The binder in this design run covers a patch on a copper chaperone from Roseicella: one face of a helix, the cysteine-bearing loop that leads into it, and parts of the neighboring structure. The binder itself is a helical miniprotein of 94 residues.

Target sequence (possibly a single domain of the protein): MVRFKVGNMRCGGCARAVTAALRSVDPKAEVHVDLARREISVESWTSDDRLSHALRNAGFEGQRLAA

Starting binder: PSVAERIVRFLLALLPGADEREIRREVRRLEAKRRAYRELYARDPEHARYAFAHNIHQGAVRAAGRELSDEEVARFDEWFEGFTEGDFLEFINQ

A model of the two together, with the target as the first chain:
Amino acid sequence: MVRFKVGNMRCGGCARAVTAALRSVDPKAEVHVDLARREISVESWTSDDRLSHALRNAGFEGQRLAA
Amino acid sequence: PSVAERIVRFLLALLPGADEREIRREVRRLEAKRRAYRELYARDPEHARYAFAHNIHQGAVRAAGRELSDEEVARFDEWFEGFTEGDFLEFINQ
């Protein structure tokens, strides 16, 4: 499990776009969004770097949070 | 009015202090990406629609020169719920 702060994820559509972007890399990813905190938790076997890259490619500012 | 003009009018109402030229510039950025939205829609319609929502929001932020308030975000979300898939398809297929 990896967590990200996504500073520009403000709207409901933004949250759905994040989820879709991560699932384009791993269709079985479990994504939990906390829109009030602008944070996500991702359960995936895909590496943290690939997940981070997917967020950036989709136009999101993802910053990995410490465990 | 065109879907593009409807977006302009909504953003003008959402952000009364913003420069209309900046708002129209942001909508032109969306229009310039129509092919990319069509390609994404072919692969993942839900992703395309919500990427569009995110990009409109980011355009509003740039036009306002600041983050949107919680109330402005709530009004944006409410408006986008009424922005149908048909409206989206009309926009990207121009």

All structures and mutation effects here come from computational prediction, not measurement. Each variant is built on the current lead, the best design so far, and compared with it.

Would the binder bind better or worse after D44N? Worse, the prediction says. The binder's D44 sits in a loop and only grazes target A20. With its charge removed, the model finds no convincing placement for the binder, which so light a contact does not explain.

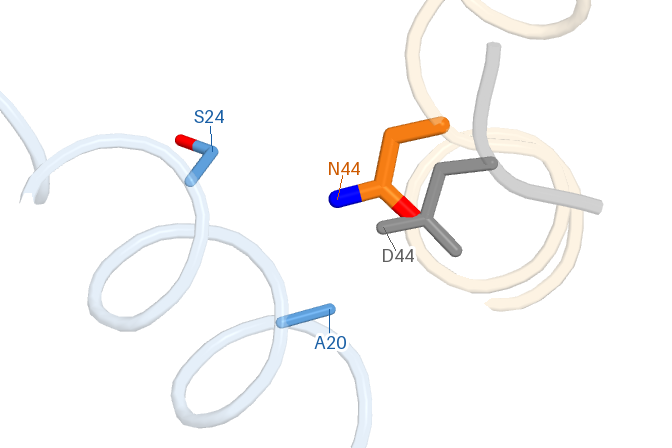
D44N near target A20 and S24, with the old side chain in gray, the new one in orange and target residues in blue. These views use one predicted model apiece and draw its polar contacts as dashes; the discussion ignores those that don't recur across predictions.

Does H57D strengthen or weaken the modelled complex? It weakens it greatly. H57, on the binder's third helix, rests against target R10 and C11. Aspartate is shorter and negatively charged, and with it the binding arrangement becomes too uncertain to read contacts from.

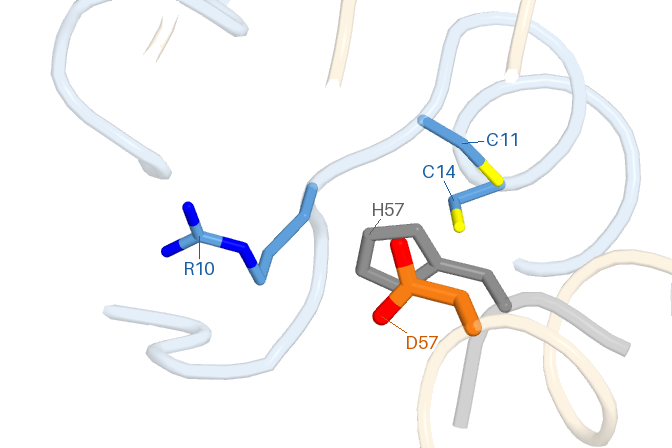
H57D with target R10, C11 and C14.

Is A51K an upgrade? No, a predicted downgrade. The binder's A51, also on helix 3, just brushes target A17. The long, charged lysine leaves no reliable model of the complex, so the cause is unclear.

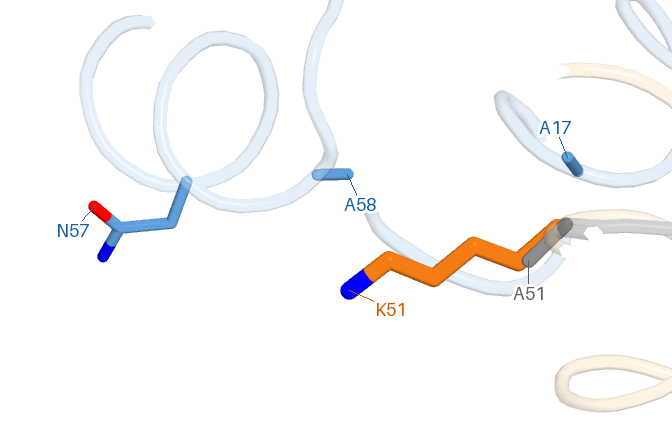
A51K with target A17, N57 and A58.

Would binding be better or worse with D44N/H57D together? Much worse, apparently. Neither mutation rescues the other, and the model again cannot settle on how the proteins meet.

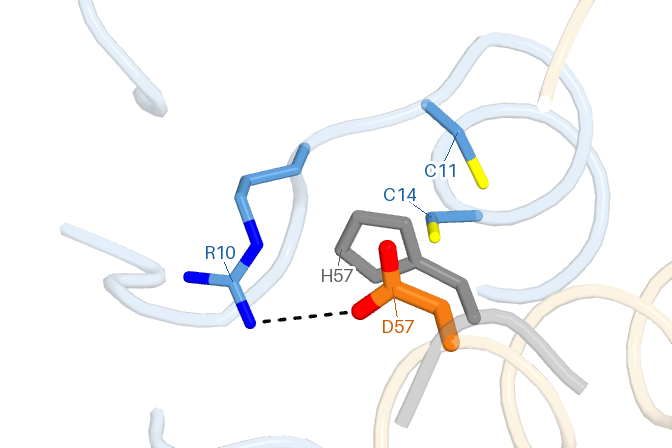
H57D beside target R10, C11 and C14.

Does E67K strengthen or weaken the complex? It is predicted to weaken it sharply. The binder's loop residue E67 forms salt bridges with target R10 and R38. No dependable structure emerges with lysine, but a positive charge facing two arginines plausibly trades attraction for repulsion.

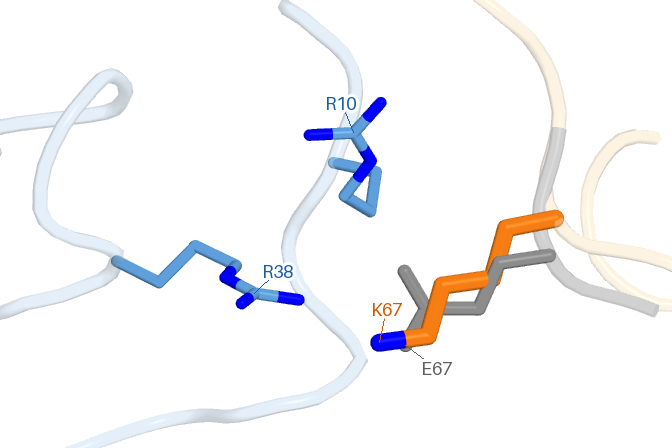
E67K with target R10 and R38.

Is R29E/D44N/H57D an upgrade? No, a large computed downgrade. The added mutation reverses a charge on binder helix 2, where R29 has no regular contact with the target. As with the pair alone, the binder's placement stays unresolved.

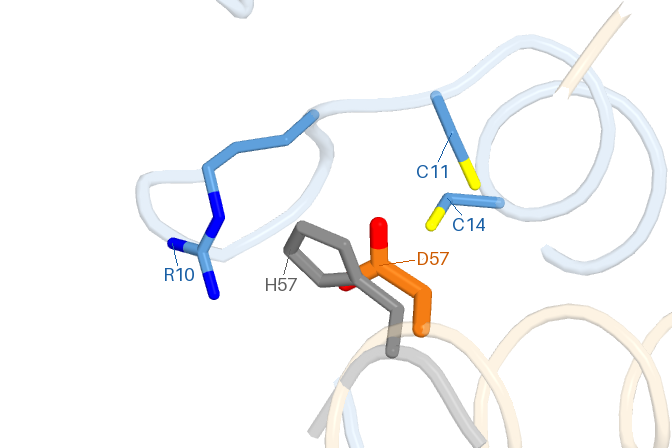
H57D and nearby target residues R10, C11 and C14.

Would the binder do better or worse with D44N/H47L/A51K? Better, by prediction, and this becomes the current lead. On helix 3, H47 lay against target A20 and A21, whereas L47 lies against A17 and A21. K51 now reaches target A58, packing against it and hydrogen bonding to its backbone. N44 skims A20 and S24, and the binder's E46 gains contact with A20.

Leucine is a natural partner for the methyl groups of alanines. Since D44N and A51K each hurt alone, H47L is a tempting explanation, but it is never tested by itself and the gain belongs to the trio.

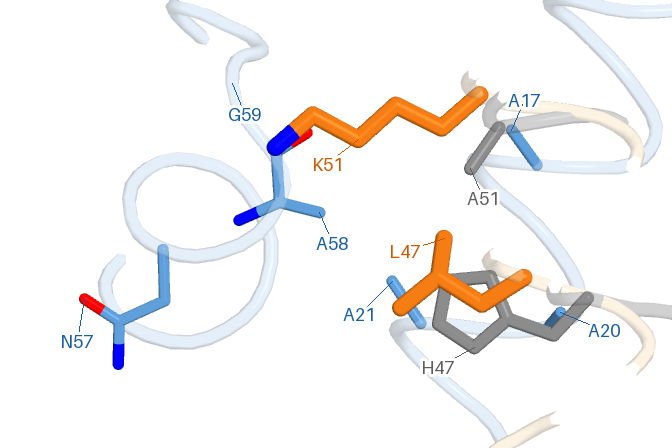
H47L/A51K with target A17, A20, A21, N57, A58 and G59.

Does H57D strengthen or weaken this new complex? It weakens it in the model. The binder's D57 keeps the contact with target C11 but loses the histidine's packing against R10. An opposite charge nearby does not guarantee a salt bridge, and none forms here.

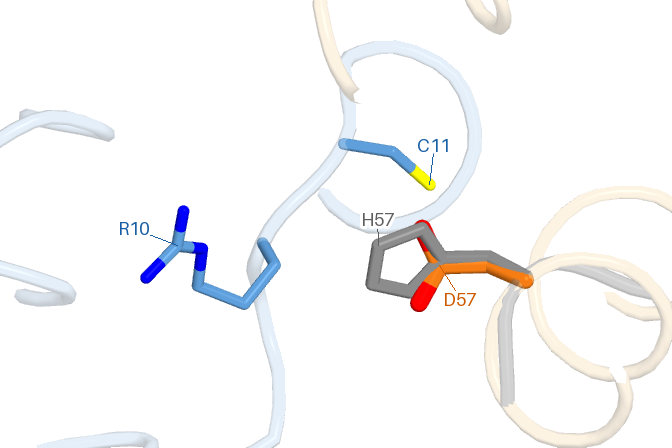
H57D next to target R10 and C11.

Is Q58E/F83M/E85V an upgrade? Yes, a predicted upgrade, and all three carry forward. On binder helix 3, E58 grazes target N8 just as the glutamine did. Position 83 in a loop and position 85 on helix 5 make no lasting target contact before or after. The contacts do not account for the gain.

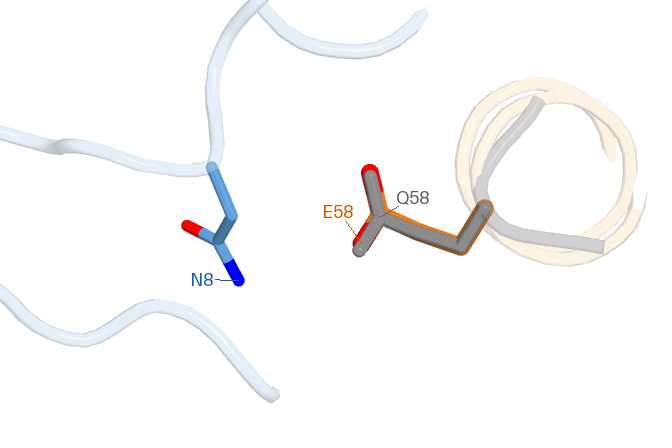
Q58E with target N8.

Would binding be better or worse after L47F/A53F? Far worse, according to the model. The binder's F47 keeps the leucine's contacts with target A17, A21 and A58 and adds A20, while F53 loses the alanine's faint touch on C11 and G13.

Elsewhere, binder K51 shifts its packing from target A58 to F60, and binder E81 gains a salt bridge with R16. But E46 loses target A20 and Y50 loses G13. Two bulky rings on helix 3 may disturb its fit against a surface of small residues, though neither can be blamed individually.

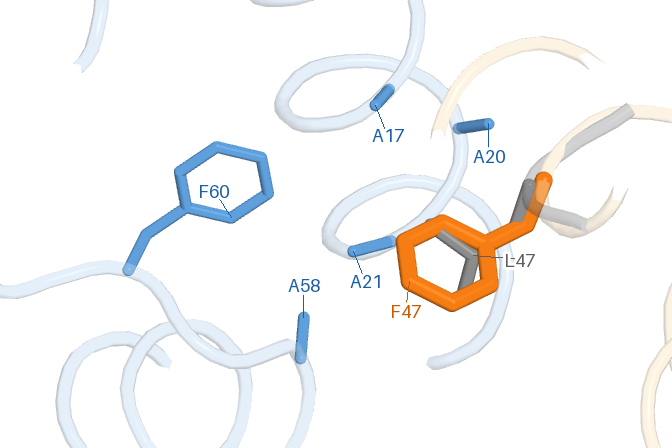
L47F with target A17, A20, A21, A58 and F60.

Does N44H/L68F strengthen or weaken the complex? It weakens the predicted complex substantially. In the current lead, N44 hydrogen bonds to the backbone of target A20, whereas H44 rests on S24 instead. In another binder loop, F68 gives up the leucine's slight contact with target R10.

The binder also loses E46's packing on A20, Y50's on G13 and K51's hydrogen bond to A58. These scattered losses suggest that the larger side chains, singly or together, shift helix 3.

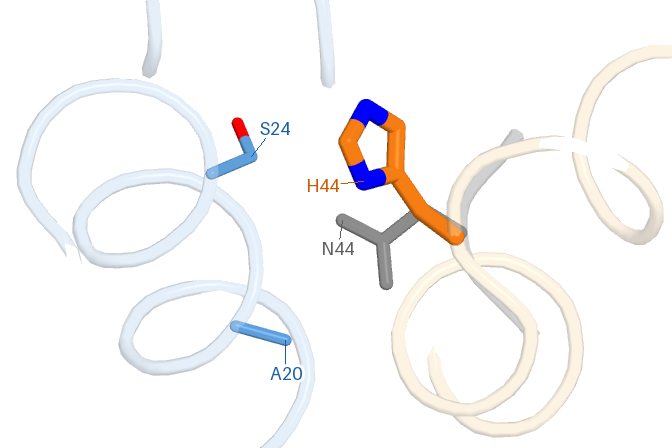
N44H with target A20 and S24.

Is R49F an upgrade? Yes, a computed upgrade, and it joins the current lead. Position 49 is on binder helix 3, but neither side chain consistently touches the target. The effect may be indirect, through the binder's own packing or charge, but the contacts cannot tell us.

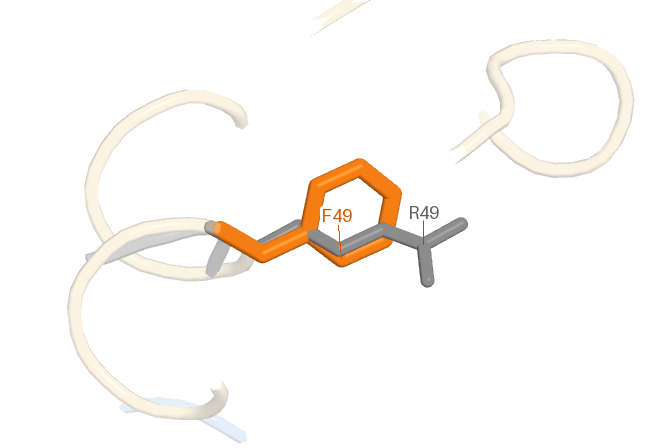
R49F, with no target residue close enough to be drawn.

Would the binder bind better or worse after L68V? Neither, it should be similar. The binder's L68 hydrogen bonds through its backbone to target R10, while V68 has no stable contact. That bond appears dispensable, and the current lead keeps its leucine.

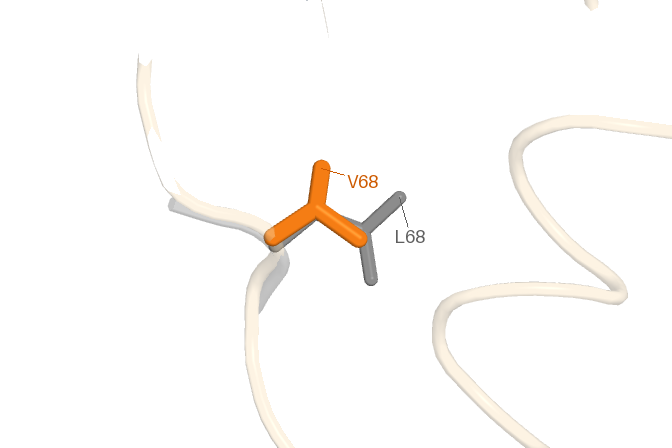
L68V, with no target residue within drawing range.

Does K51F strengthen or weaken the complex? The prediction is that it weakens it. The binder's K51 packs against target A58 and donates a hydrogen bond to its backbone. Phenylalanine touches both A58 and F60, but its ring cannot make that bond. In this setting, the extra hydrophobic contact seems a poor exchange for a flexible side chain with a polar tip.

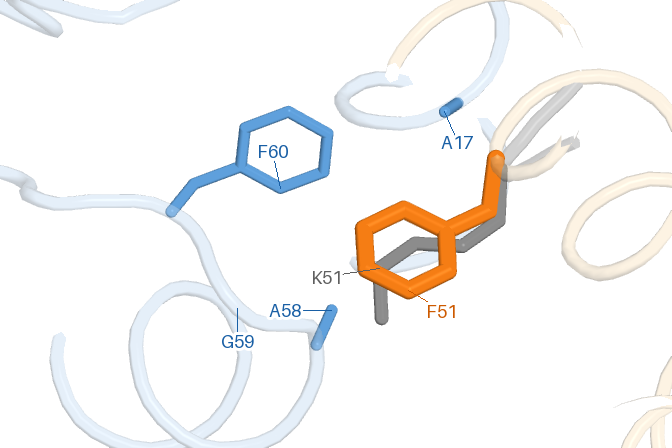
K51F with target A17, A58, G59 and F60.

Is N55E/H57D an upgrade? Yes, the model rates it an upgrade, and both mutations enter the current lead. Where H57 packed against target R10 and C11, D57 does the same, adds C14 and forms a salt bridge with R10. Position 55, also on helix 3, makes no sustained target contact as either residue.

The interface rearranges around them. Binder E58 also forms a salt bridge with R10, V61 packs against that arginine, and L47 trades target A58 for A20. The hydrogen bonds from K51 to A58 and from L68 to R10 disappear.

H57D hurt in earlier backgrounds, so its value seems to depend on its neighbors. Two acids sharing the arginine is a plausible source of the gain, but the part played by N55E cannot be separated out.

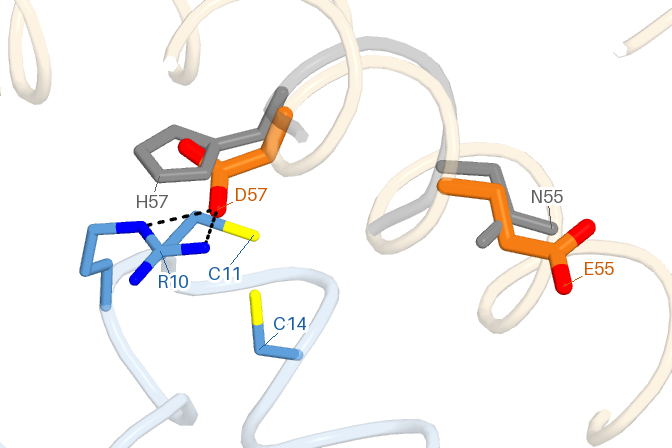
H57D/N55E with target R10, C11 and C14.

Would binding be better or worse with Y50H/V61L? Worse, apparently. Both helix 3 positions keep their partners: target G13, R16 and A17 for position 50, and R10 for position 61. Histidine may cover the target helix less well than tyrosine, or leucine may fit less neatly than valine, but the unchanged contacts leave this open.

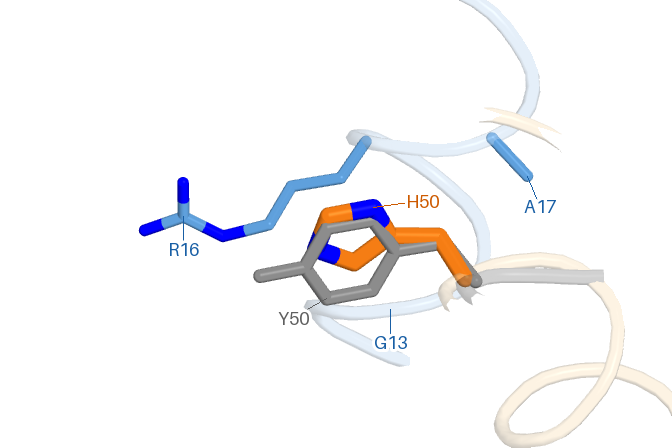
Y50H with target G13, R16 and A17.

Does E58K/E67M/F76M strengthen or weaken the complex? It weakens it severely in the prediction, leaving no trustworthy arrangement. The mutations reverse the binder charge paired with target R10, remove the one paired with R38, and replace the helix 4 ring that rests on C11. Losing both acids is a likely cause, consistent with E67K, although the ring could matter too.

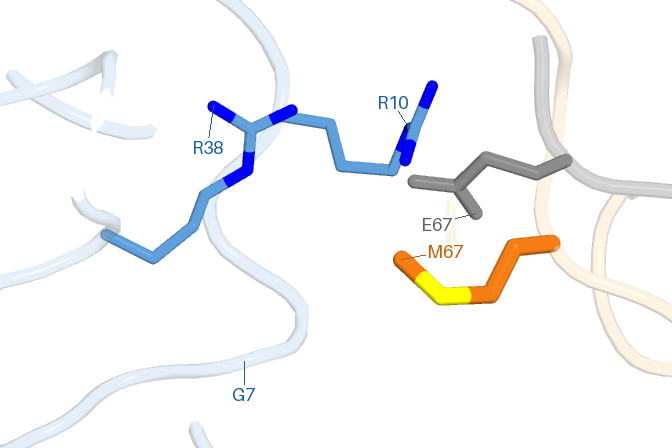
E67M with target G7, R10 and R38.

Is E67L/V73P/D77E an upgrade? No, a steep predicted downgrade. The binder's L67 cannot keep the salt bridge with target R38. On helix 4, P73 loses the valine's contact with C11, and proline may also distort the helix. E77 preserves the hydrogen bond to the backbone of target G12, but packs against G12 instead of C11. Any of these changes could contribute.

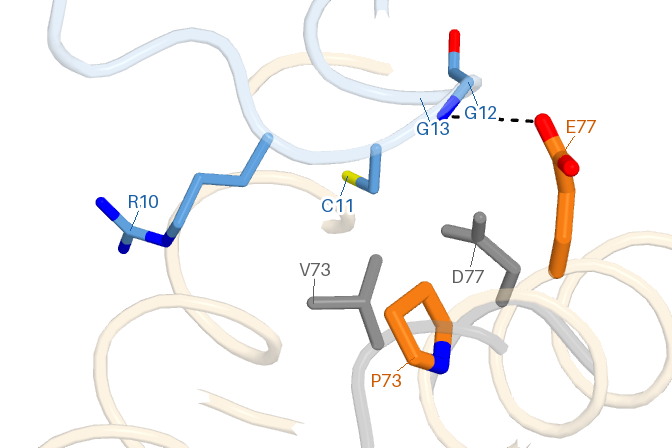
D77E/V73P with target R10, C11, G12 and G13.

The best design overall is therefore the lead produced by N55E/H57D. It carries D44N/H47L/R49F/A51K/N55E/H57D/Q58E/F83M/E85V relative to the start, and is predicted to bind far better, with a confidently modelled interface.

Final binder: PSVAERIVRFLLALLPGADEREIRREVRRLEAKRRAYRELYARNPELAFYKFAHEIDEGAVRAAGRELSDEEVARFDEWFEGMTVGDFLEFINQ

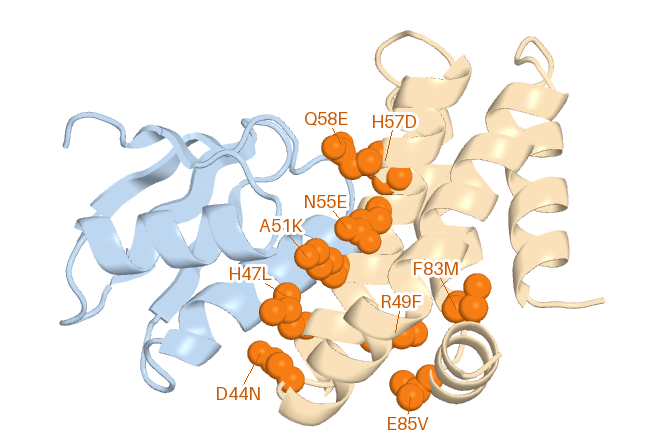
The final complex, with the target in pale blue, the binder in pale orange and side chains that differ from the start as orange spheres.

So what does this target want? The predictions favor acids facing its arginines: binder D57 and E58 at R10, and E67 at R38. Aspartate at 57 is favored only in the later setting, alongside E55 and E58. Around the target's cysteine loop, the favored design places V61 against R10, H54 against N8, C14 and F60, and V73, F76 and D77 against C11, with D77 also hydrogen bonding to the G12 backbone.

Along the target helix, the predictions favor a medium-sized hydrophobic L47 over the alanines, with E46 against A20 and the aromatic Y50 across G13, R16 and A17. Phenylalanine at 49 helps without touching the target.

They argue against giving up the acid at 67, since every variant that does so fares far worse, and against phenylalanine at 51. More tentatively, because these changes come only in combinations, they disfavor bulky rings at 47 and 53, histidine at 44 or 50, a positive charge at 58 and proline in helix 4.